The surface this binder covers is a mostly helical patch near the N-terminus of a GNAT family acetyltransferase from Streptococcus sobrinus. It presents a tryptophan and a tyrosine among small polar side chains, with charged residues along one edge. The binder is a helical minibinder of 78 residues.

Target sequence: MIIRRIREKDLWKVTSLFNDYRQISGQKATSQEAYNFLKERFDKQESLVFVAEKAGKILGFTQVYPIFSSIQMKKAYLLNDLYVIKEARGLGIGSSLVKEVFATAKTQKAAFVLLETAVSNQAAQSVYQSLGMHREDDVYYFSKKF

Starting binder sequence: SELADALSSLLERLEEGLRKNKDVSPEEAKKMVKMMEQFIKTVLADDDDDDDPEDVAELFLKFLVNDYGEEKVERLFQ

Co-folded model of the target and the binder:
Amino acid sequence: MIIRRIREKDLWKVTSLFNDYRQISGQKATSQEAYNFLKERFDKQESLVFVAEKAGKILGFTQVYPIFSSIQMKKAYLLNDLYVIKEARGLGIGSSLVKEVFATAKTQKAAFVLLETAVSNQAAQSVYQSLGMHREDDVYYFSKKF
Amino acid sequence: SELADALSSLLERLEEGLRKNKDVSPEEAKKMVKMMEQFIKTVLADDDDDDDPEDVAELFLKFLVNDYGEEKVERLFQ
């Protein structure tokens, strides 16, 4: 198994996983819409995507969005998506993808890696804590939909 | 190549099904063909891949089922 950056030719394979990932949250879009979203982020270099590959098959991916820390005046990264196909779960693939994000953040001298996960997702929380992440609990996040 | 031949055959079957089945609108048909053409272009852009033609064909059919439903896709490929 290899952890590597997405290539343009991987985009349709990752689109399949992205469709499955979004369906977990009850979200649905056409495959063309999903591909176009991923392609645009890829072409404009607005995301970093890592894939876990074995024998030409993509077993999982993570999508990271660059952000900035104004206080530290540095890059930072939002780990926005993490998905492993059902058949490949429990093999440490998710952890390997997150470790690659951390290695990249260190190389890029980023201030931090940030993510959010559901309160109910204790399995993911345990993985992130085992990798040295700390839960932030002294801030509120406010949102407004448009 | 074997992959290129398999994808060309799949596109021909899609186009034939679209000609025979009038319950797909011209707008939908155009979108399906355009997506397949883009898919083929992307998959064939780099000839050093060991992609199995059956796996790639299955992937495209999965996208059609996701977007249009199993019944409609089955009618197109009968």

At the outset, the binder's helix 2 lays M35, Q38, F39 and T42 against the target's W12, and helix 3 meets the same ring with L59 and F63. The acidic loop between these helices forms salt bridges with target K9 and K13, while binder N66 and D67 hydrogen bond to target S31.

Every structure and effect on binding here is a computed guess, presumably sensible but never measured. Each step makes substitutions in the working design, the best binder so far, and they carry forward only if the prediction improves.

The first step is L18->V + D49->N, in helix 1 and the loop, where neither residue has a lasting contact with the target. The result is expected to be a stronger binder and becomes the working design. The new side chains also make no lasting contact, but binder M35 now reaches target S31, and binder T42 hydrogen bonds to target W12. The benefit may be indirect, and neither substitution can be credited alone.

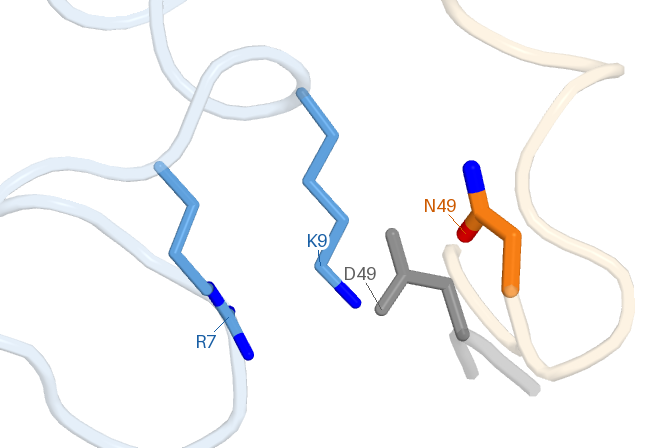
D49->N near target R7 and K9, with the old side chain in gray, the new one in orange and target residues in blue. The close-ups each come from a single predicted structure, whose polar contacts are dashed; some don't hold up in repeat predictions, and the text doesn't count them.

Next comes Q38->R + L59->M. The glutamine lies against target W12 and Y35 and hydrogen bonds to Q32, while the leucine touches target K13. This variant is expected to be a weaker binder and is set aside. Methionine keeps the leucine's contact, but arginine only grazes target W12 and Q32, and binder T42 and K62 lose hydrogen bonds. The glutamine's compact amide may suit this spot better than a long, charged chain.

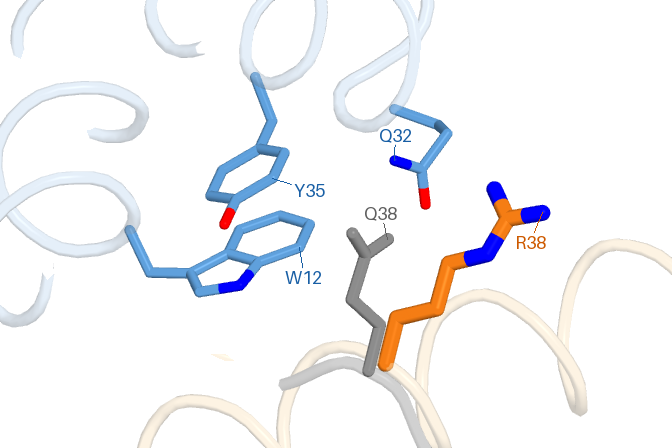
Q38->R beside target W12, Q32 and Y35.

K62->L + F63->L alters neighbors in helix 3. The lysine hydrogen bonds to target S16 and pairs with D20, and the phenylalanine covers target W12, T15, S16 and S31. Predicted binding is about the same, so the working design stays. L63 preserves the ring's contacts, whereas L62 merely brushes target S16. Unless the two effects cancel, the lysine's polar bonds seem dispensable and position 63 need not be aromatic.

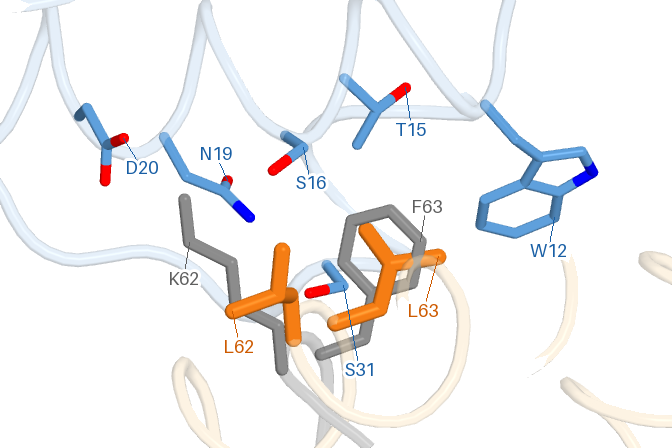
K62->L + F63->L with target W12, T15, S16, D20 and S31.

In L59->F + D67->E, the leucine being replaced touches target K13, and the aspartate sits against target T30 and S31, hydrogen bonding to the serine's side chain and backbone. A much weaker binder is expected, and both substitutions are dropped. The binder cannot be placed reliably on the target, so there are no new contacts to interpret. Both side chains grow, and either could be responsible.

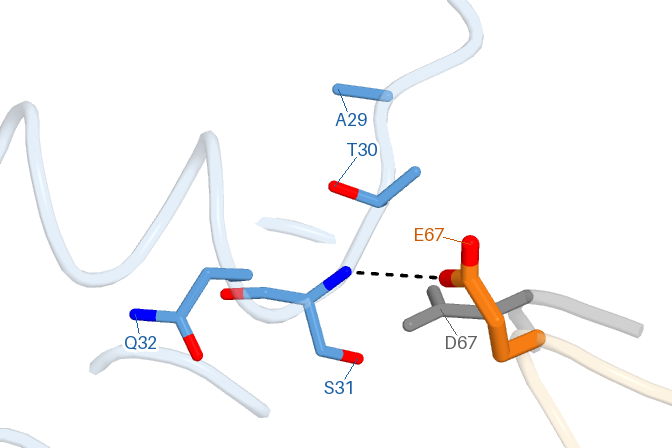
D67->E near target A29, T30, S31 and Q32.

The following step, T42->R + K62->N, replaces a threonine that touches and hydrogen bonds to target W12, along with the lysine that engages target S16 and D20. The pair is expected to make a weaker binder and is not kept. R42 meets the tryptophan without the hydrogen bond, N62 hardly reaches target S16, and binder M35 loses its contacts. A long side chain at 42 may push helix 2 out of position.

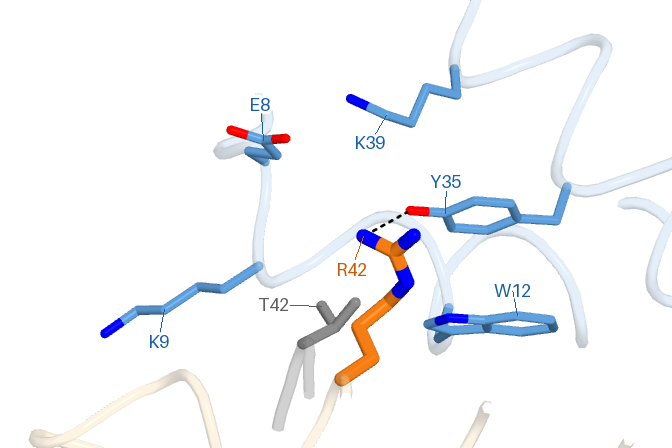
T42->R among target E8, K9, W12 and Y35.

T42->L + F63->N changes residues on both helices flanking target W12: the hydrogen-bonding threonine, and the phenylalanine that also spans target T15, S16 and S31. Expected to be a far weaker binder, this variant is discarded. L42 touches target E8, K9, W12 and Y35 but cannot hydrogen bond through its side chain, and N63 leaves target T15 and S16 uncovered. Binder M35 and Q38 lose contacts too, suggesting that wider contact at one position can come at its neighbors' expense.

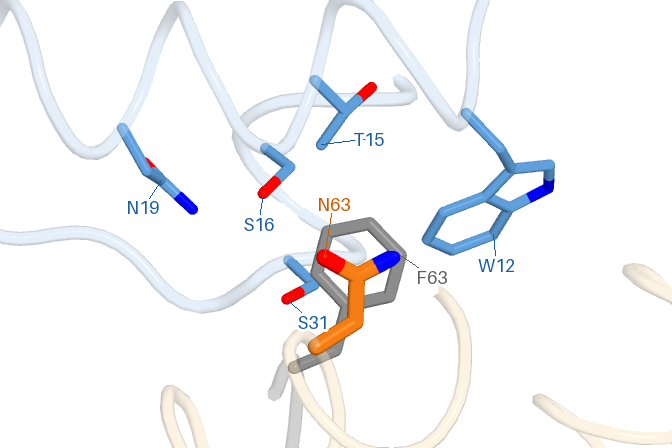
F63->N facing target W12, T15, S16 and S31.

With T42->V + D46->W, the threonine on target W12 changes together with a loop aspartate that forms a salt bridge with target K9. The prediction is for a weaker binder, so neither carries forward. Valine, nearly threonine's shape, still touches the target's tryptophan but has no hydroxyl to bond with it. W46 rests on target E8 and K9 without pairing charges. Nonpolar contact apparently fails to replace the polar interactions.

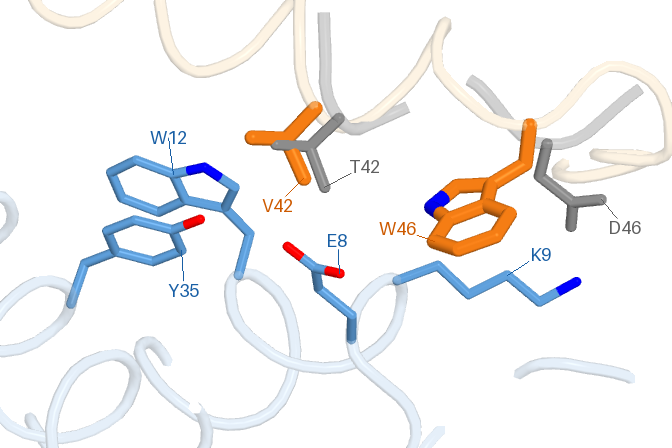
T42->V + D46->W with target E8, K9, W12 and Y35.

Q38->M + K62->H exchanges the glutamine that contacts target W12, Q32 and Y35, and the lysine bonded to target S16 and D20. This design is expected to be a weaker binder and is passed over. H62 finds hydrogen bonds to target N19 and the S16 backbone, but M38 only skims target Q32, and binder M35 slips off target W12. As with arginine at 38, losing the glutamine's contacts is a plausible cause.

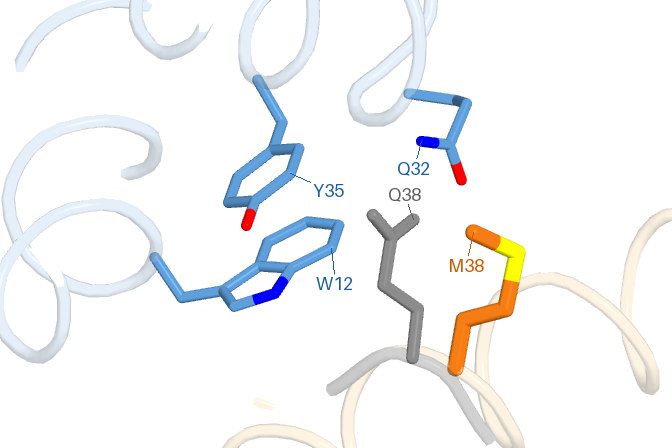
Q38->M beside target W12, Q32 and Y35.

M35->E + L59->K puts charges in place of a methionine touching target W12, S31 and Q32 and the leucine beside target K13. The expectation is a much weaker binder, and the working design stands. K59 lies along target W12 and K13, but E35 has no stable partner, and binder Q38 loses its hold as T42, V43 and V56 gain contacts. Charges beside the target's tryptophan are probably costly to shield from water, which may rearrange the interface.

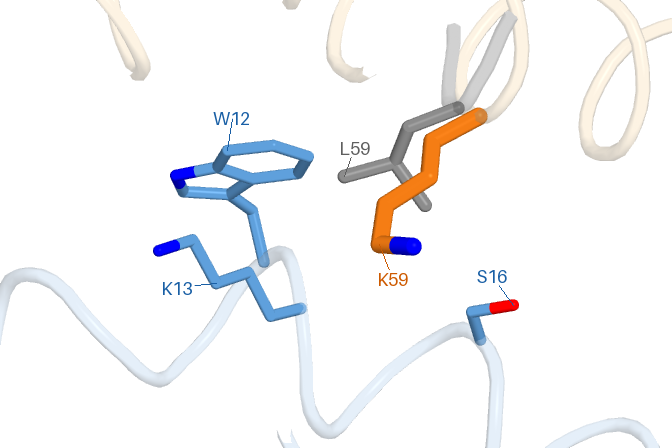
L59->K near target W12, K13 and S16.

Both parts of L59->T + F63->Y add a hydroxyl to helix 3, where the leucine meets target K13 and the phenylalanine covers target W12, T15, S16 and S31. Together they are expected to give a far weaker binder and are rejected. T59 falls out of steady contact. Y63 hydrogen bonds to the backbone of target W12 but leaves T15, and binder Q38 comes away from the target's aromatic rings. Threonine may be too short, tyrosine too long, or both.

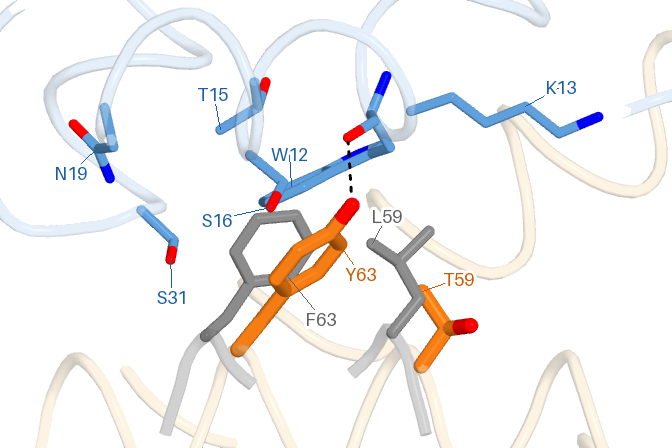
L59->T + F63->Y with target W12, K13, T15, S16 and S31.

K30->E + F63->H pairs a helix 2 lysine that has no regular target contact with that same phenylalanine over target W12, T15, S16 and S31. A stronger binder is expected, and both substitutions enter the working design. Histidine keeps this footprint while hydrogen bonding to the target's W12 backbone and S31. Elsewhere, the binder gains contact with target R7 and E8, and its D46 loses the salt bridge to target K9. A compact polar ring plausibly suits this partly polar patch, though E30 may also contribute.

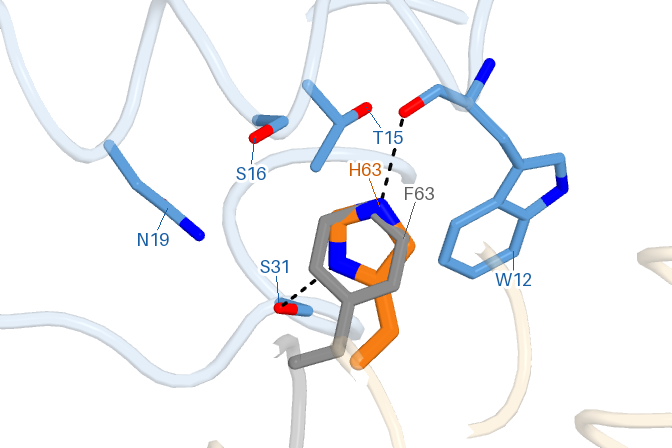
F63->H facing target W12, T15, S16 and S31.

L59->F now comes on its own, replacing a leucine that in this working design touches target W12 and K13. It is expected to yield a much weaker binder, so leucine stays. The ring keeps those contacts and adds target S16, but binder K62 loses its bond to that serine, and binder D46 and D48 lose interactions with target R7. The extra bulk probably shifts how the binder sits, which may also help explain the earlier result with D67->E.

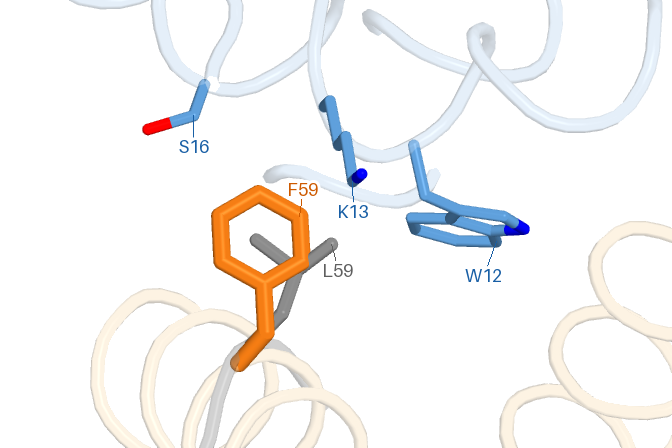
L59->F near target W12, K13 and S16.

In helix 2, F39->L + A45->R replaces a phenylalanine resting on target W12 and an alanine touching target E8. The variant is expected to be a weaker binder and is left behind. L39 still meets the tryptophan and R45 forms a salt bridge with the glutamate, yet binder T42 loses target E8 and Y35, and binder D46 no longer lies against target R7. The new charge pair may not repay those losses or the missing aromatic ring.

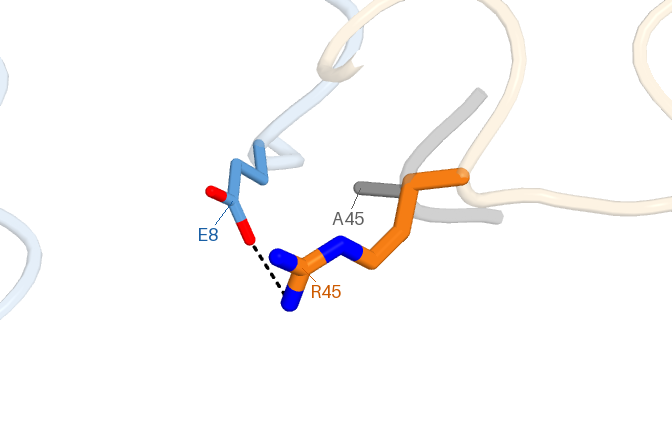
A45->R beside target E8.

T42->S removes a methyl group from a threonine that now touches target E8 and W12 and hydrogen bonds to Y35. This single substitution is expected to make a stronger binder and is adopted. Serine trades those contacts for a hydrogen bond to the backbone of target E8, while binder H63 takes over from K62 in bonding to target S16. A small hydroxyl-bearing residue seems to fit best, consistent with the weaker predictions for variants carrying arginine, leucine or valine here.

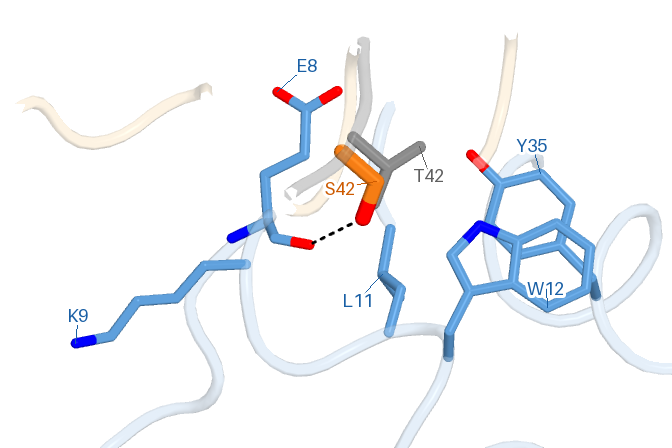
T42->S among target E8, K9, L11, W12 and Y35.

One position along, V43->W replaces a valine that only grazes target K9. A weaker binder is the expected result, and valine is retained. The new ring reaches target W12 and K13, but the loop's contacts change: binder D48 loses its salt bridge to target R7, and binder N49 leaves target K9, which pairs with binder D51 instead. Disturbing the loop may cost more than the ring adds.

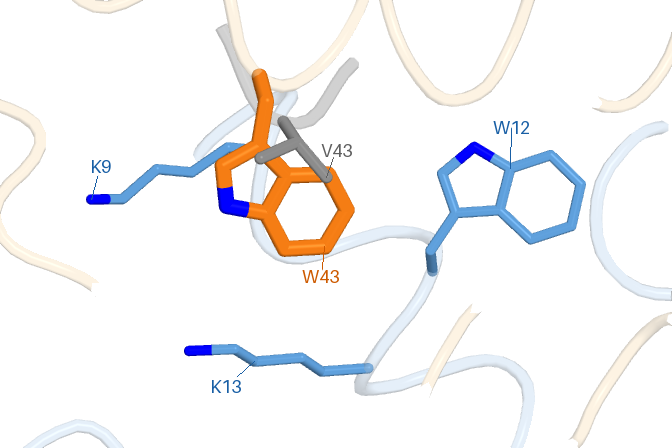
V43->W near target K9, W12 and K13.

Within the loop, D46->L swaps out an aspartate that now lies against target R7 and forms a salt bridge with it. The leucine version is expected to be a weaker binder and is not taken up. It makes no lasting target contact. Since nothing else is substituted, the lost charge pairing is the likeliest explanation.

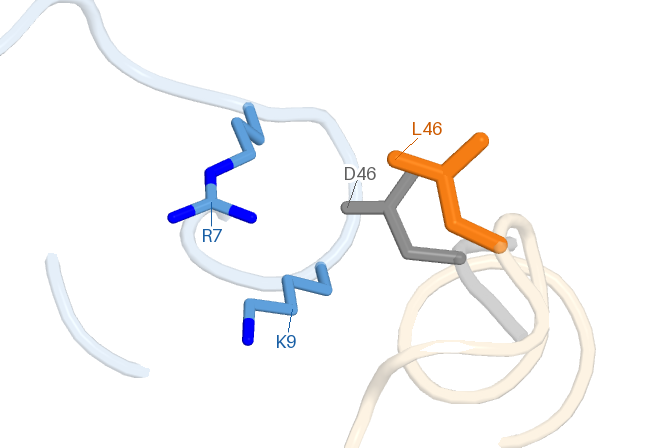
D46->L beside target R7 and K9.

N49->S + K62->L replaces a loop asparagine touching target K9 and a lysine that by now only brushes target S16. The combination is expected to be a weaker binder, leaving the working design unchanged. S49 scarcely reaches target K9, and L62 is as marginal as the lysine. Because K62->L was earlier part of a neutral step, the shorter side chain at 49 is the likelier cause, though it is not tested alone.

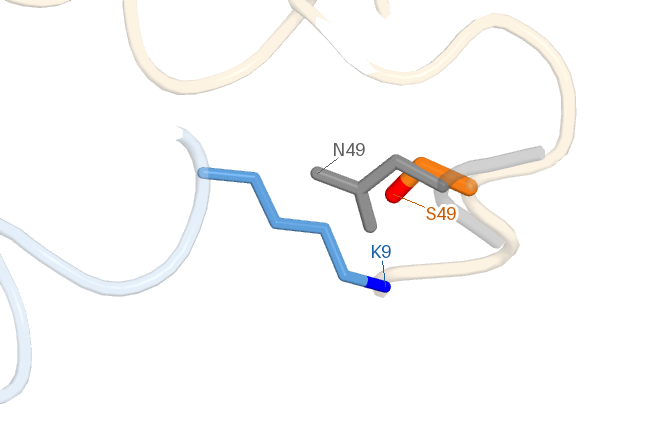
N49->S beside target K9.

The best design overall carries L18->V + K30->E + T42->S + D49->N + F63->H. It is expected to be a much stronger binder than the starting design, and its interface is predicted with confidence.

Final binder sequence: SELADALSSLLERLEEGVRKNKDVSPEEAEKMVKMMEQFIKSVLADDDNDDDPEDVAELFLKHLVNDYGEEKVERLFQ

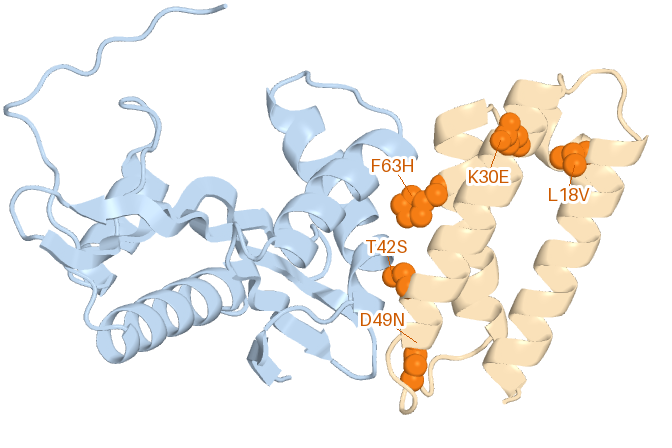
The final complex, with the target in pale blue, the binder in pale orange and side chains that differ from the start as orange spheres.

The predictions favor a binder that surrounds target W12 with nonpolar side chains of matching size: M35, F39 and L59. Leucine is preferred at 59 over every variant tried, although only phenylalanine is tested alone. Around this core, they favor compact polar residues: serine at 42 for the backbone of target E8, glutamine at 38 for target Q32 and Y35, and histidine at 63 to cover target W12, T15, S16 and S31 while hydrogen bonding. Binder N66 and D67 hold the region around target S31. At the charged edge, loop aspartates 46, 48 and 51 pair with target R7 and K13, and binder N49 rests on target K9. Binder position 62 appears to matter less.

The predictions argue against bulky residues at binder positions 42, 43 and 59, charges placed together at 35 and 59, and a nonpolar residue at 46. They also caution against judging a substitution by its own new contacts, since on this surface a larger side chain often gains contact while other parts of the binder lose theirs.